The target is RsmD, a 16S rRNA (guanine(966)-N(2))-methyltransferase from Eggerthellaceae. The site lies toward the C-terminal end of the sequence shown, which may be a single domain, and is made mostly of loops, with parts of a helix and a strand. The binder is a 125-residue nanobody.

Target sequence: MRVISGIYRGRPLKAPKGSGTRPTTDRVKETLMSSLVSAYGSLEGACVLDAFAGSGALGIECLSRGASSAQFFERDKAALEALRANIAALNIPPERARVFRADVMKNPPLFGSVPFDIVFLDPPYAYDAADVLALVQTLAEKGRLSANAVVSYERDASAAIMPYLGKNALDMKIIASKRFGGTVIDLLGFAAD

Starting nanobody: QVQLVESGGGSVQAGGSLRLSCAASGNVSSIHRMGWFRQGPGKEREGVASIRLSDGKTYYTDSVKGRFTISQDNAKNTIYLQMNSLKPEDTAMYFCAGRVNRVRARLRPGFYNYWGRGTQVTVSS

Co-folded model of the target and the binder:
């Protein structure tokens, strides 16, 4: 796996050891990043949350493309080792890349002055969509998502999410959706007024 | 580059009424929606009511529906909150806020760009 574009383009990324993680392929990452830029615009200056970071491939890609900062949540030791090694190998300054050894579902980033513009949700498939989208609801309620935020949710194709996007609950809509075999990636944005 | 100034706060007995005003100045044409928020002692700031300035469409939090009315006077760049049948639970610092973004979520404080200093409303039992 490699950084696709930006200041770290072509640099190799270590993958986590083991089979418990579903790593994003270079082709899937390229398609996702293209869709994200189409939906959000330039990543220059964006604040990123990589909530189930793994090796950090998605958050690092955003930093390479000009994001001002990324916060990475990962609880697995092997994934954290890969993530930290990737940050170190790229010489990413600590102020641009904050790594938290935590379960984001139990210890979400509810406090901070700068809201997230981009959120990646690539949870293990054992997490119910209701719980993952409840995390998004909580972030929104605590002011941790900007008005133009785009949330990328990678899920099993069989997981239904429409019931949880309704008015008065999350008030978000699918702005783009991409299917890769049995996997769907939805880009979510706040519904327009 | 937008300033918001609230007025009309004060003390009133339960069941009474107050009318809050918020005057906007500066680049007011950039504002899409204005609203009222409140913060009680030891509580988080919560949305009360908001109004879309282009067409006057209103939205209210459930606890104030039927008692509070938000309105606008575009000639004066001012919004109002008429508060009737006041309860002790309505005691709070009331803030005027404005936003330029066009997201539908109408009462989330984090989506508002401009804030007034607030005006105190106290409702005694």
């Amino acid at each position: 796996m490699r950084v696709i574009s930006g200041i770290y383009r072509g640099r190799p990324l270590k993958a986590p050891k083991g089979s418990g993680t579903r790593p994003t392929t270079d082709r899937v990452k390229e398609t996702l990043m293209s869709s994200l830029v189409s939906a959000y615009g330039s990543l220059e200056g964006a604040c990123v949350l990589d909530a189930f970071a793994g090796s950090g491939a998605l958050g690092i890609e955003c930093l390479s493309r000009g994001a001002s900062s990324a916060q990475f949540f990962e609880r697995d030791k092997a994934a954290l080792e890969a993530l930290r090694a990737n940050i170190a190998a790229l010489n990413i300054p600590p102020e641009r890349a904050r790594v938290f050894r935590a379960d984001v579902m139990k210890n979400p980033p509810l406090f901070g002055s700068v809201p997230f513009d981009i959120v990646f949700l690539d949870p293990p498939y054992a997490y119910d969509a209701a719980d993952v989208l409840a995390l998004v609801q909580t972030l929104a309620e605590k002011g941790r998502l900007s008005a133009n935020a785009v949330v990328s949710y990678e899920r099993d194709a069989s997981a239904a999410i429409m019931p949880y996007l309704g008015k008065n609950a999350l008030d978000m809509k699918i702005i783009a959706s991409k299917r890769f075999g049995g996997t769907v990636i939805d880009l979510l944005g706040f519904a327009a007024d | 580059q937008v300033q918001l100034v609230e007025s009309g706060g004060g003390s009133v007995q339960a069941g009474g009424s107050l009318r809050l005003s918020c005057a906007a100045s500066g680049n007011v044409s950039s504002i899409h929606r204005m609203g009222w928020f409140r913060q009680g002692p030891g509580k988080e700031r919560e949305g009360v009511a908001s109004i879309r300035l282009s067409d006057g469409k209103t939205y209210y939090t459930d606890s104030v529906k039927g008692r509070f009315t938000i309105s606008q006077d575009n000639a004066k760049n001012t919004i109002y909150l008429q508060m009737n049948s006041l309860k002790p639970e309505d005691t709070a610092m009331y803030f005027c806020a404005g936003r330029v973004n066009r997201v539908r979520a109408r009462l989330r404080p984090g989506f508002y760009n401009y804030w007034g200093r607030g005006t105190q409303v106290t409702v005694s039992s």

All structures and effects on binding here come from computation, and none has been tested by experiment. Numbering runs sequentially along each chain rather than following an antibody scheme. Every mutation is in the nanobody, and each variant is built on, and compared with, the best design so far.

## Variant 1: Val103→Met

Val103, in CDR3, packs against the target's Ala147 and Phe190. What does the longer, flexible side chain of Val103→Met do?

Prediction: The variant ranks worse than the starting design. It has no reliable pose, so its contacts are unknown. Valine's branched shape may fit this patch better than methionine does.

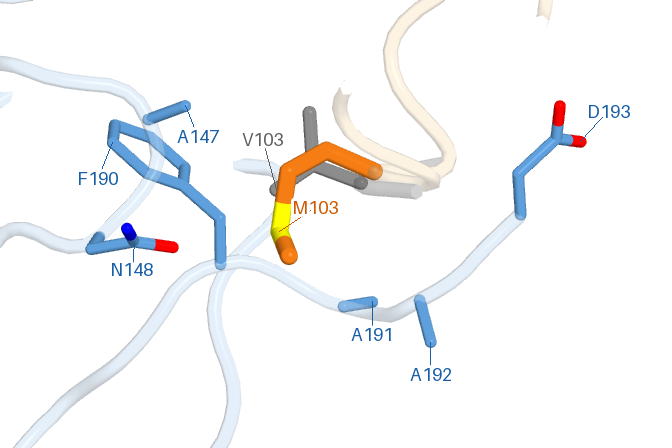
Val103→Met near the target's Ala147 and Phe190, with the old side chain gray, the new one orange and target residues blue. Only one of the repeated predictions is pictured each time, with dashes for its possible hydrogen bonds; some don't hold up in repeat predictions, and the text doesn't count them.

## Variant 2: Arg52→Ile and Phe111→Val

Arg52 in CDR2 forms a salt bridge with the target's Asp193, while Phe111 in CDR3 rests on the target's Ser146, Ala147 and Phe190. How does the nanobody fare with Arg52→Ile and Phe111→Val?

Prediction: Predicted affinity is lower, and the binding position is uncertain. Isoleucine cannot pair with an acid and valine offers less surface than a ring, so either could be responsible.

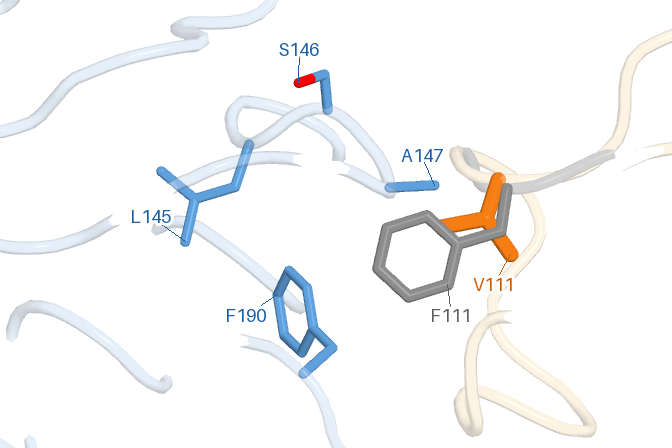
Phe111→Val, laid onto the earlier pose, near the target's Ser146, Ala147 and Phe190.

## Variant 3: Phe111→Ser

What happens when Phe111→Ser alone puts a small polar group where the ring meets the target's Ser146, Ala147 and Phe190?

Prediction: This variant comes out behind, without a dependable pose. Serine is probably too short and polar to cover the largely nonpolar patch.

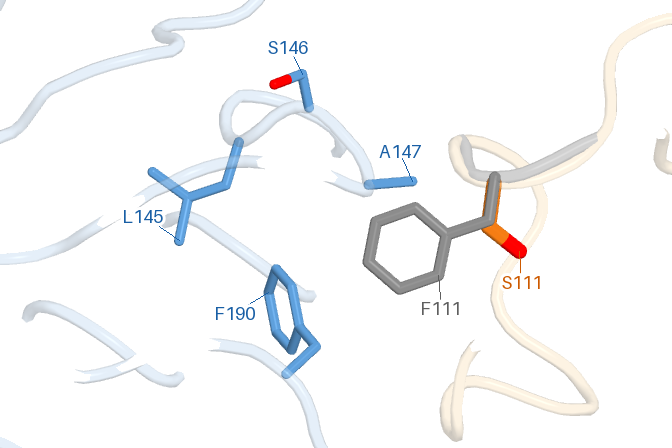
Phe111→Ser, laid onto the earlier pose, beside the target's Ser146, Ala147 and Phe190.

## Variant 4: Val103→Phe

How does Val103→Phe, an aromatic ring in place of the valine touching the target's Ala147 and Phe190, affect binding?

Prediction: Predicted affinity is lower, and the complex cannot be modeled confidently. The rigid ring may be hard to accommodate. The starting design remains the best so far.

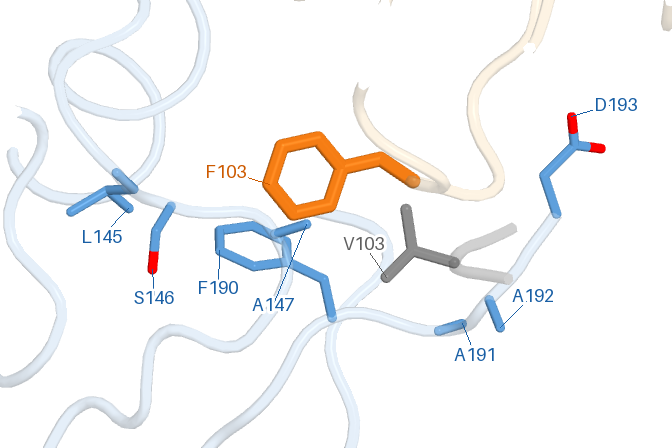
Val103→Phe near the target's Ala147 and Phe190.

## Variant 5: Gly110→Asn

Gly110 in CDR3 makes no consistent contact with the target. What follows from giving it an amide side chain through Gly110→Asn?

Prediction: The variant ranks better and becomes the best design so far. Asn110 hydrogen-bonds to the backbone of the target's Gly143 and Leu145 and packs against Gly143. A short amide suits exposed loop backbone, and this anchor seems to outweigh the loss of the salt bridge from the nanobody's Arg99 to the target's Asp193.

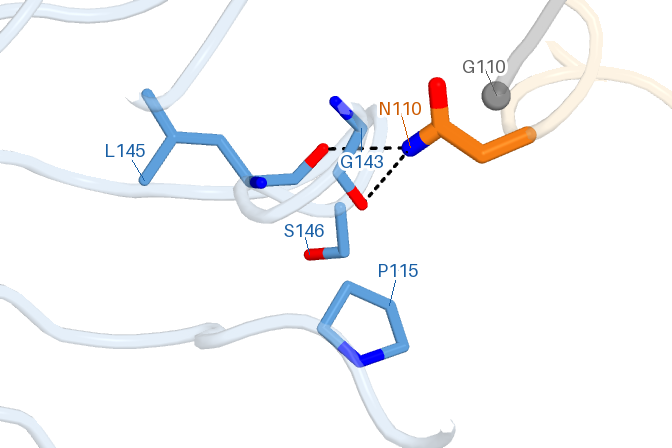
Gly110→Asn beside the target's Gly143 and Leu145.

## Variant 6: Phe111→Val

With Asn110 next door, Phe111 still lies against the target's Ser146, Ala147 and Phe190. What does Phe111→Val do by itself?

Prediction: It ranks far worse, and no trustworthy pose emerges. Valine is hydrophobic too, so the ring's size and shape probably matter.

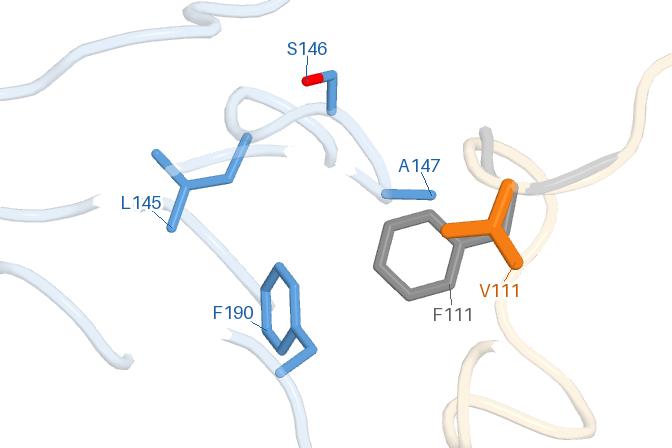
Phe111→Val, laid onto the earlier pose, by the target's Ser146, Ala147 and Phe190.

## Variant 7: Arg33→Phe and Arg108→Gln

Arg33 in CDR1 forms a salt bridge with the target's Asp193. Arg108 in CDR3 now only grazes the target's Ala140, Leu170 and Phe190. What comes of Arg33→Phe together with Arg108→Gln?

Prediction: Predicted affinity is much lower, with the pose unresolved. Losing the charge pair at position 33 is a plausible cause, though neither mutation is tested alone.

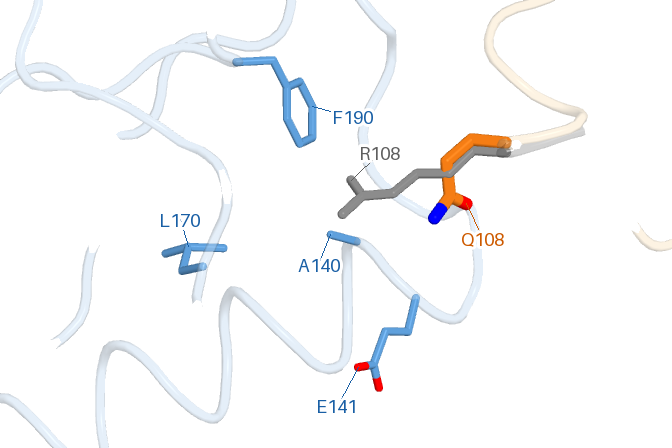
Arg108→Gln near the target's Ala140, Leu170 and Phe190.

## Variant 8: Arg52→Lys and Arg108→Leu

Arg52 pairs with the target's Asp193, and Arg108 brushes the target's Ala140, Leu170 and Phe190. How do Arg52→Lys, which keeps a charge, and Arg108→Leu, which removes one, work together?

Prediction: The pair comes out ahead, and both mutations are carried forward. Lys52 hydrogen-bonds to the backbone of Asp193, and Leu108 packs on Ala140, a natural nonpolar partner. Elsewhere, the nanobody's Arg99 regains its salt bridge to Asp193 and its Arg104 packs against the target's Asp171. The gain cannot be assigned to either mutation.

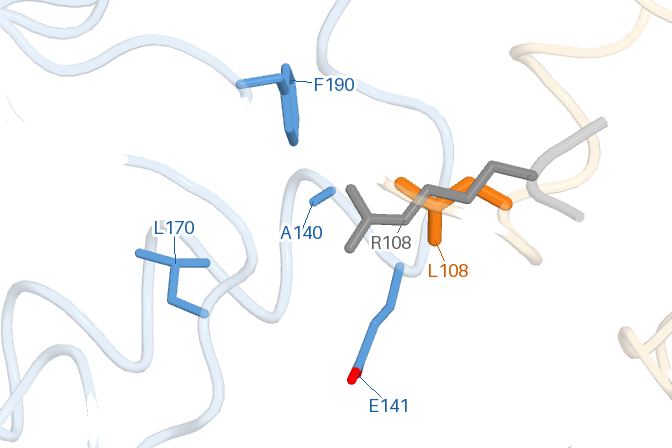
Arg108→Leu near the target's Ala140, Glu141 and Leu170.

## Variant 9: Asn110→Gly

Asn110 touches the target's Gly143 and hydrogen-bonds to the backbone of its Leu145. In this new setting, what does the reversion Asn110→Gly do?

Prediction: The reversion ranks worse. Gly110 makes a backbone-to-backbone hydrogen bond with the target's Glu141, but the nanobody loses the contacts of Lys52 with Asp193, Leu108 with Ala140 and Phe111 with Ser146. Asparagine probably helps position the wider interface.

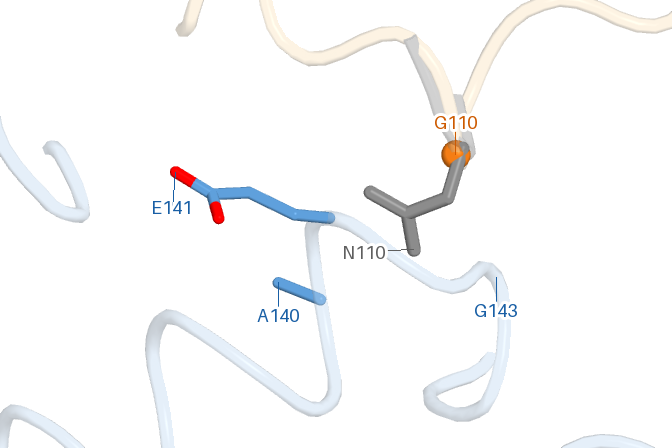
Asn110→Gly, with the old binder laid onto the new pose, near the target's Ala140, Glu141 and Gly143.

## Variant 10: Arg99→Lys and Asn101→Phe

In CDR3, Arg99 forms a salt bridge with the target's Asp193, and Asn101 packs on the target's Ala147. What is the effect of Arg99→Lys with Asn101→Phe?

Prediction: The variant falls far behind. Yet Lys99 and Phe101 keep those same contacts, while the nanobody's Arg106 gains a salt bridge to the target's Asp171 and Leu108 reaches the target's Glu141. The contacts do not explain the drop.

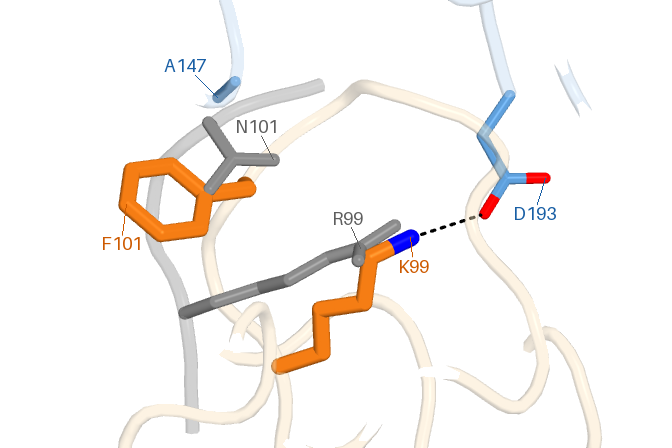
Arg99→Lys and Asn101→Phe with the target's Asp193 and Ala147.

## Variant 11: Arg99→His

How does Arg99→His, an imidazole ring in place of the arginine paired with the target's Asp193, change things?

Prediction: Predicted affinity is far lower, and the nanobody has no well-defined placement. Histidine is shorter and mostly uncharged at neutral pH, so it likely makes a poor partner for the acid.

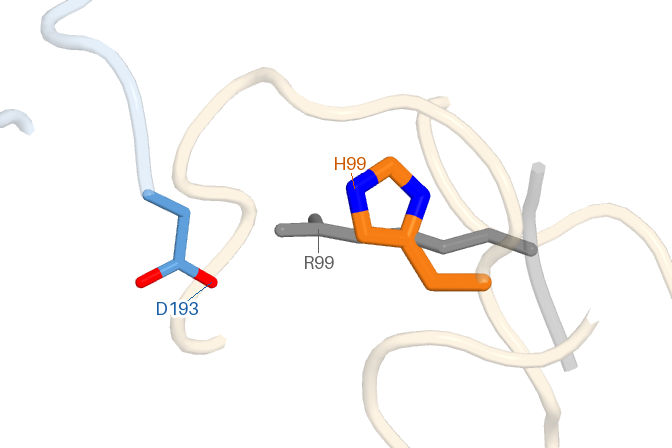
Arg99→His near the target's Asp193.

## Variant 12: Leu108→Phe

Leu108 sits against the target's Ala140. What does the larger hydrophobic group of Leu108→Phe bring?

Prediction: It ranks worse. Phe108 still packs on Ala140 and also touches the target's Glu141. A bulky ring beside a charged residue may fit less well than leucine, despite the extra contact.

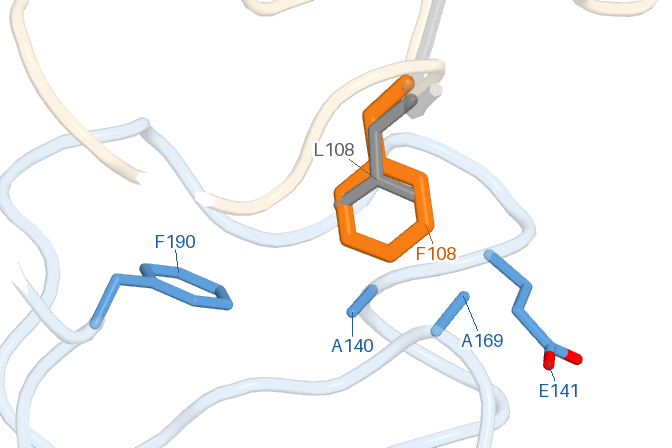
Leu108→Phe beside the target's Ala140 and Glu141.

## Variant 13: Ala105→Gly

The backbone of Ala105 in CDR3 hydrogen-bonds to the target's Asp171. What happens when Ala105→Gly removes its methyl group?

Prediction: Predicted affinity is higher, making this the best design so far. Gly105 hardly meets Asp171, but its neighbors gain: Arg104 hydrogen-bonds to the backbone of the target's Ala192, and Arg106 forms a salt bridge with the target's Asp193. Glycine's backbone freedom may let the loop settle against the end of the target chain.

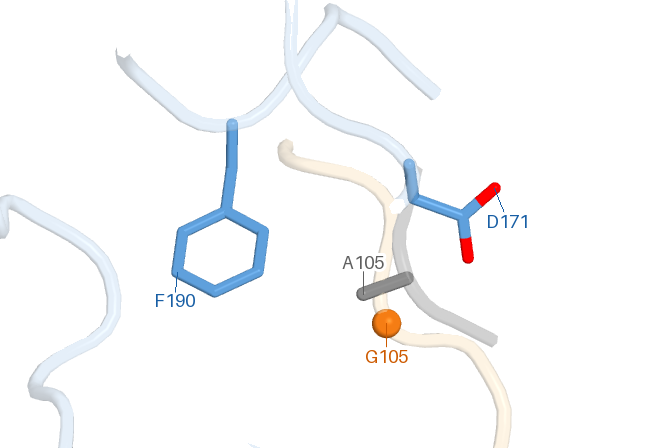
Ala105→Gly near the target's Asp171 and Phe190.

## Variant 14: Arg102→Lys and Val103→Lys

Arg102 in CDR3 makes a backbone-to-backbone hydrogen bond with the target's Asp193, and Val103 packs on the target's Ala147 and Phe190. Where do Arg102→Lys and Val103→Lys leave the design?

Prediction: It ranks about the same, and the mutations are not kept. Both lysines preserve the earlier contacts. A backbone bond needs no particular side chain, and Lys103 can probably pack with its hydrocarbon stem. Length alone is therefore unlikely to explain the methionine and phenylalanine results, although those came in a different background.

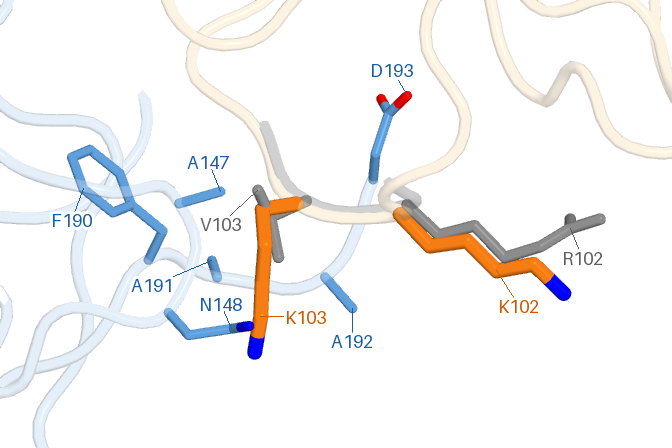
Arg102→Lys and Val103→Lys near the target's Ala147, Phe190 and Asp193.

## Variant 15: Arg33→Lys

Arg33 is salt-bridged to the target's Asp193. How does Arg33→Lys, with the same charge on a different end group, compare?

Prediction: It comes out far behind. Lys33 keeps the salt bridge, but the nanobody loses His32's packing, Lys52's hydrogen bond and Arg106's salt bridge, all with Asp193. Arginine's broad guanidinium group may hold the acid where these other residues can reach it.

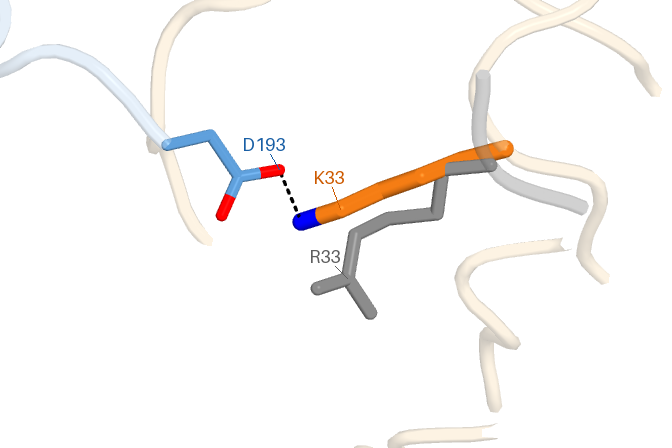
Arg33→Lys beside the target's Asp193.

## Variant 16: Gly105→Arg

Gly105 makes only glancing contact with the target's Asp171. What does a long, positive side chain do here, in Gly105→Arg?

Prediction: Predicted affinity is lower. Arg105 hydrogen-bonds to the target's Gln137 and Leu170 backbone. However, the nanobody's Lys52 loses its bond to Asp193, and its Arg104 loses contact with the target's Asp171 and its bond to Ala192. The new bonds seem to come at the cost of the loop's fit.

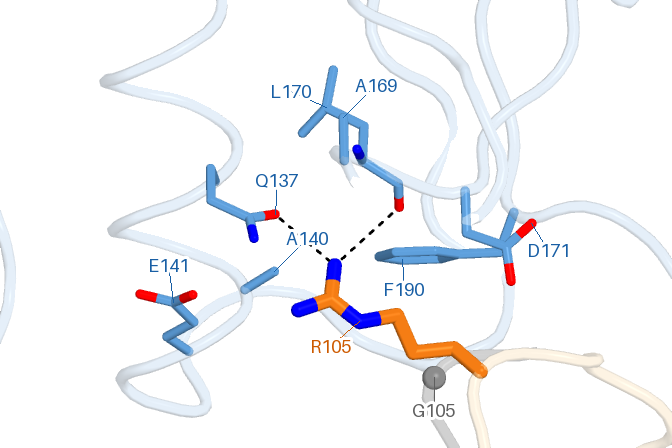
Gly105→Arg among the target's Gln137, Leu170 and Asp171.

## Variant 17: Phe111→Glu

What results when Phe111→Glu swaps the ring lying on the target's Ser146, Ala147 and Phe190 for an acid?

Prediction: The variant ranks far worse and lacks a credible pose. Glutamate gives up the aromatic surface and probably brings an unpaired charge to a largely nonpolar patch.

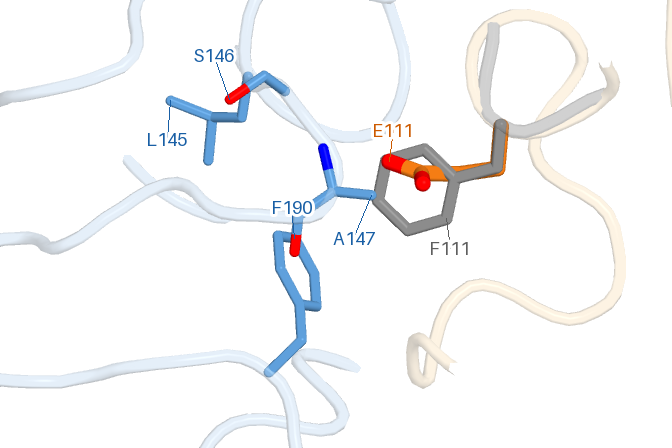
Phe111→Glu, laid onto the earlier pose, near the target's Ser146, Ala147 and Phe190.

## Variant 18: Gly105→Asn

Gly105 lies just within reach of the target's Asp171. How does the compact polar side chain of Gly105→Asn fare?

Prediction: Predicted affinity is much lower. Asn105 scarcely touches Asp171, and the nanobody's Lys52 and Arg104 lose the same contacts as with Arg105. This again suggests that the loop fits best with no side chain here.

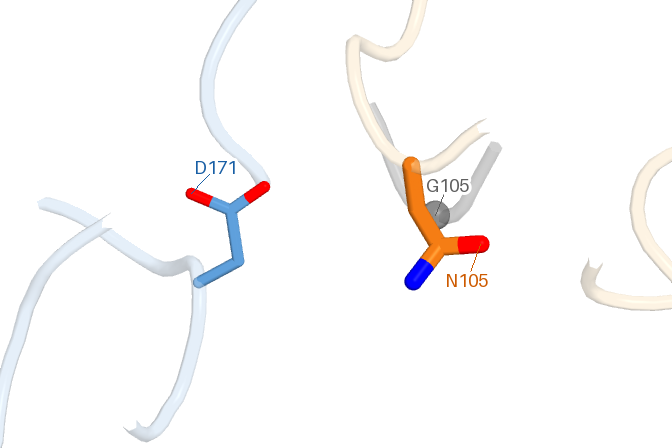
Gly105→Asn near the target's Asp171.

## What this target wants

The best design overall is variant 13, carrying Arg52→Lys, Ala105→Gly, Arg108→Leu and Gly110→Asn. It ranks far better than the start in the prediction, and its modeled interface is moderately confident.

Final nanobody: QVQLVESGGGSVQAGGSLRLSCAASGNVSSIHRMGWFRQGPGKEREGVASIKLSDGKTYYTDSVKGRFTISQDNAKNTIYLQMNSLKPEDTAMYFCAGRVNRVRGRLLPNFYNYWGRGTQVTVSS

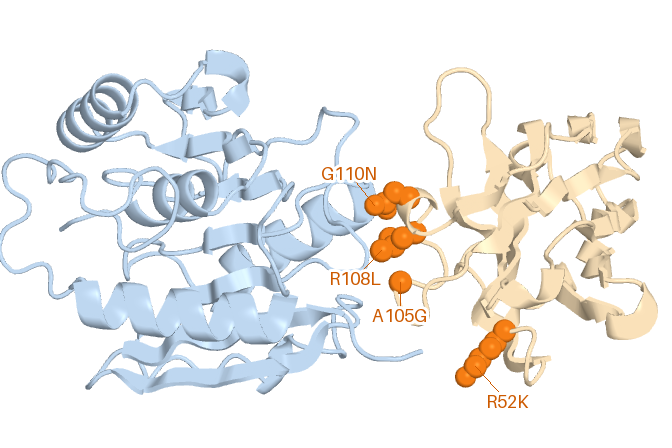
The final complex, with the target pale blue, the nanobody pale orange and the side chains that differ from the start as orange spheres.

The predictions favor a basic, hydrogen-bonding cluster around the target's Asp193. The nanobody's Arg33, Arg99 and Arg106 form salt bridges with it, supported by His32, Lys52 and the backbone of residue 102. Arginine is preferred at 33, even over lysine, and no variant altering Arg99 does as well. The nanobody's Arg104 lies along the target's Asp171, Ala191 and Ala192, and its framework Glu44 pairs with the target's Lys142, though neither position is varied.

On the target's Ala147 and Phe190, the predictions favor the ring of Phe111 alongside Val103, where lysine is tolerated in a paired mutation. They also favor Asn110 for bonding to the target's loop backbone, Leu108 against the target's Ala140, and glycine at 105.

They argue against small or acidic replacements for Phe111, methionine or phenylalanine at 103, phenylalanine at 108, and a side chain at 105. An added contact is not enough in these models, especially when the neighbors' hold on the end of the target chain is disturbed.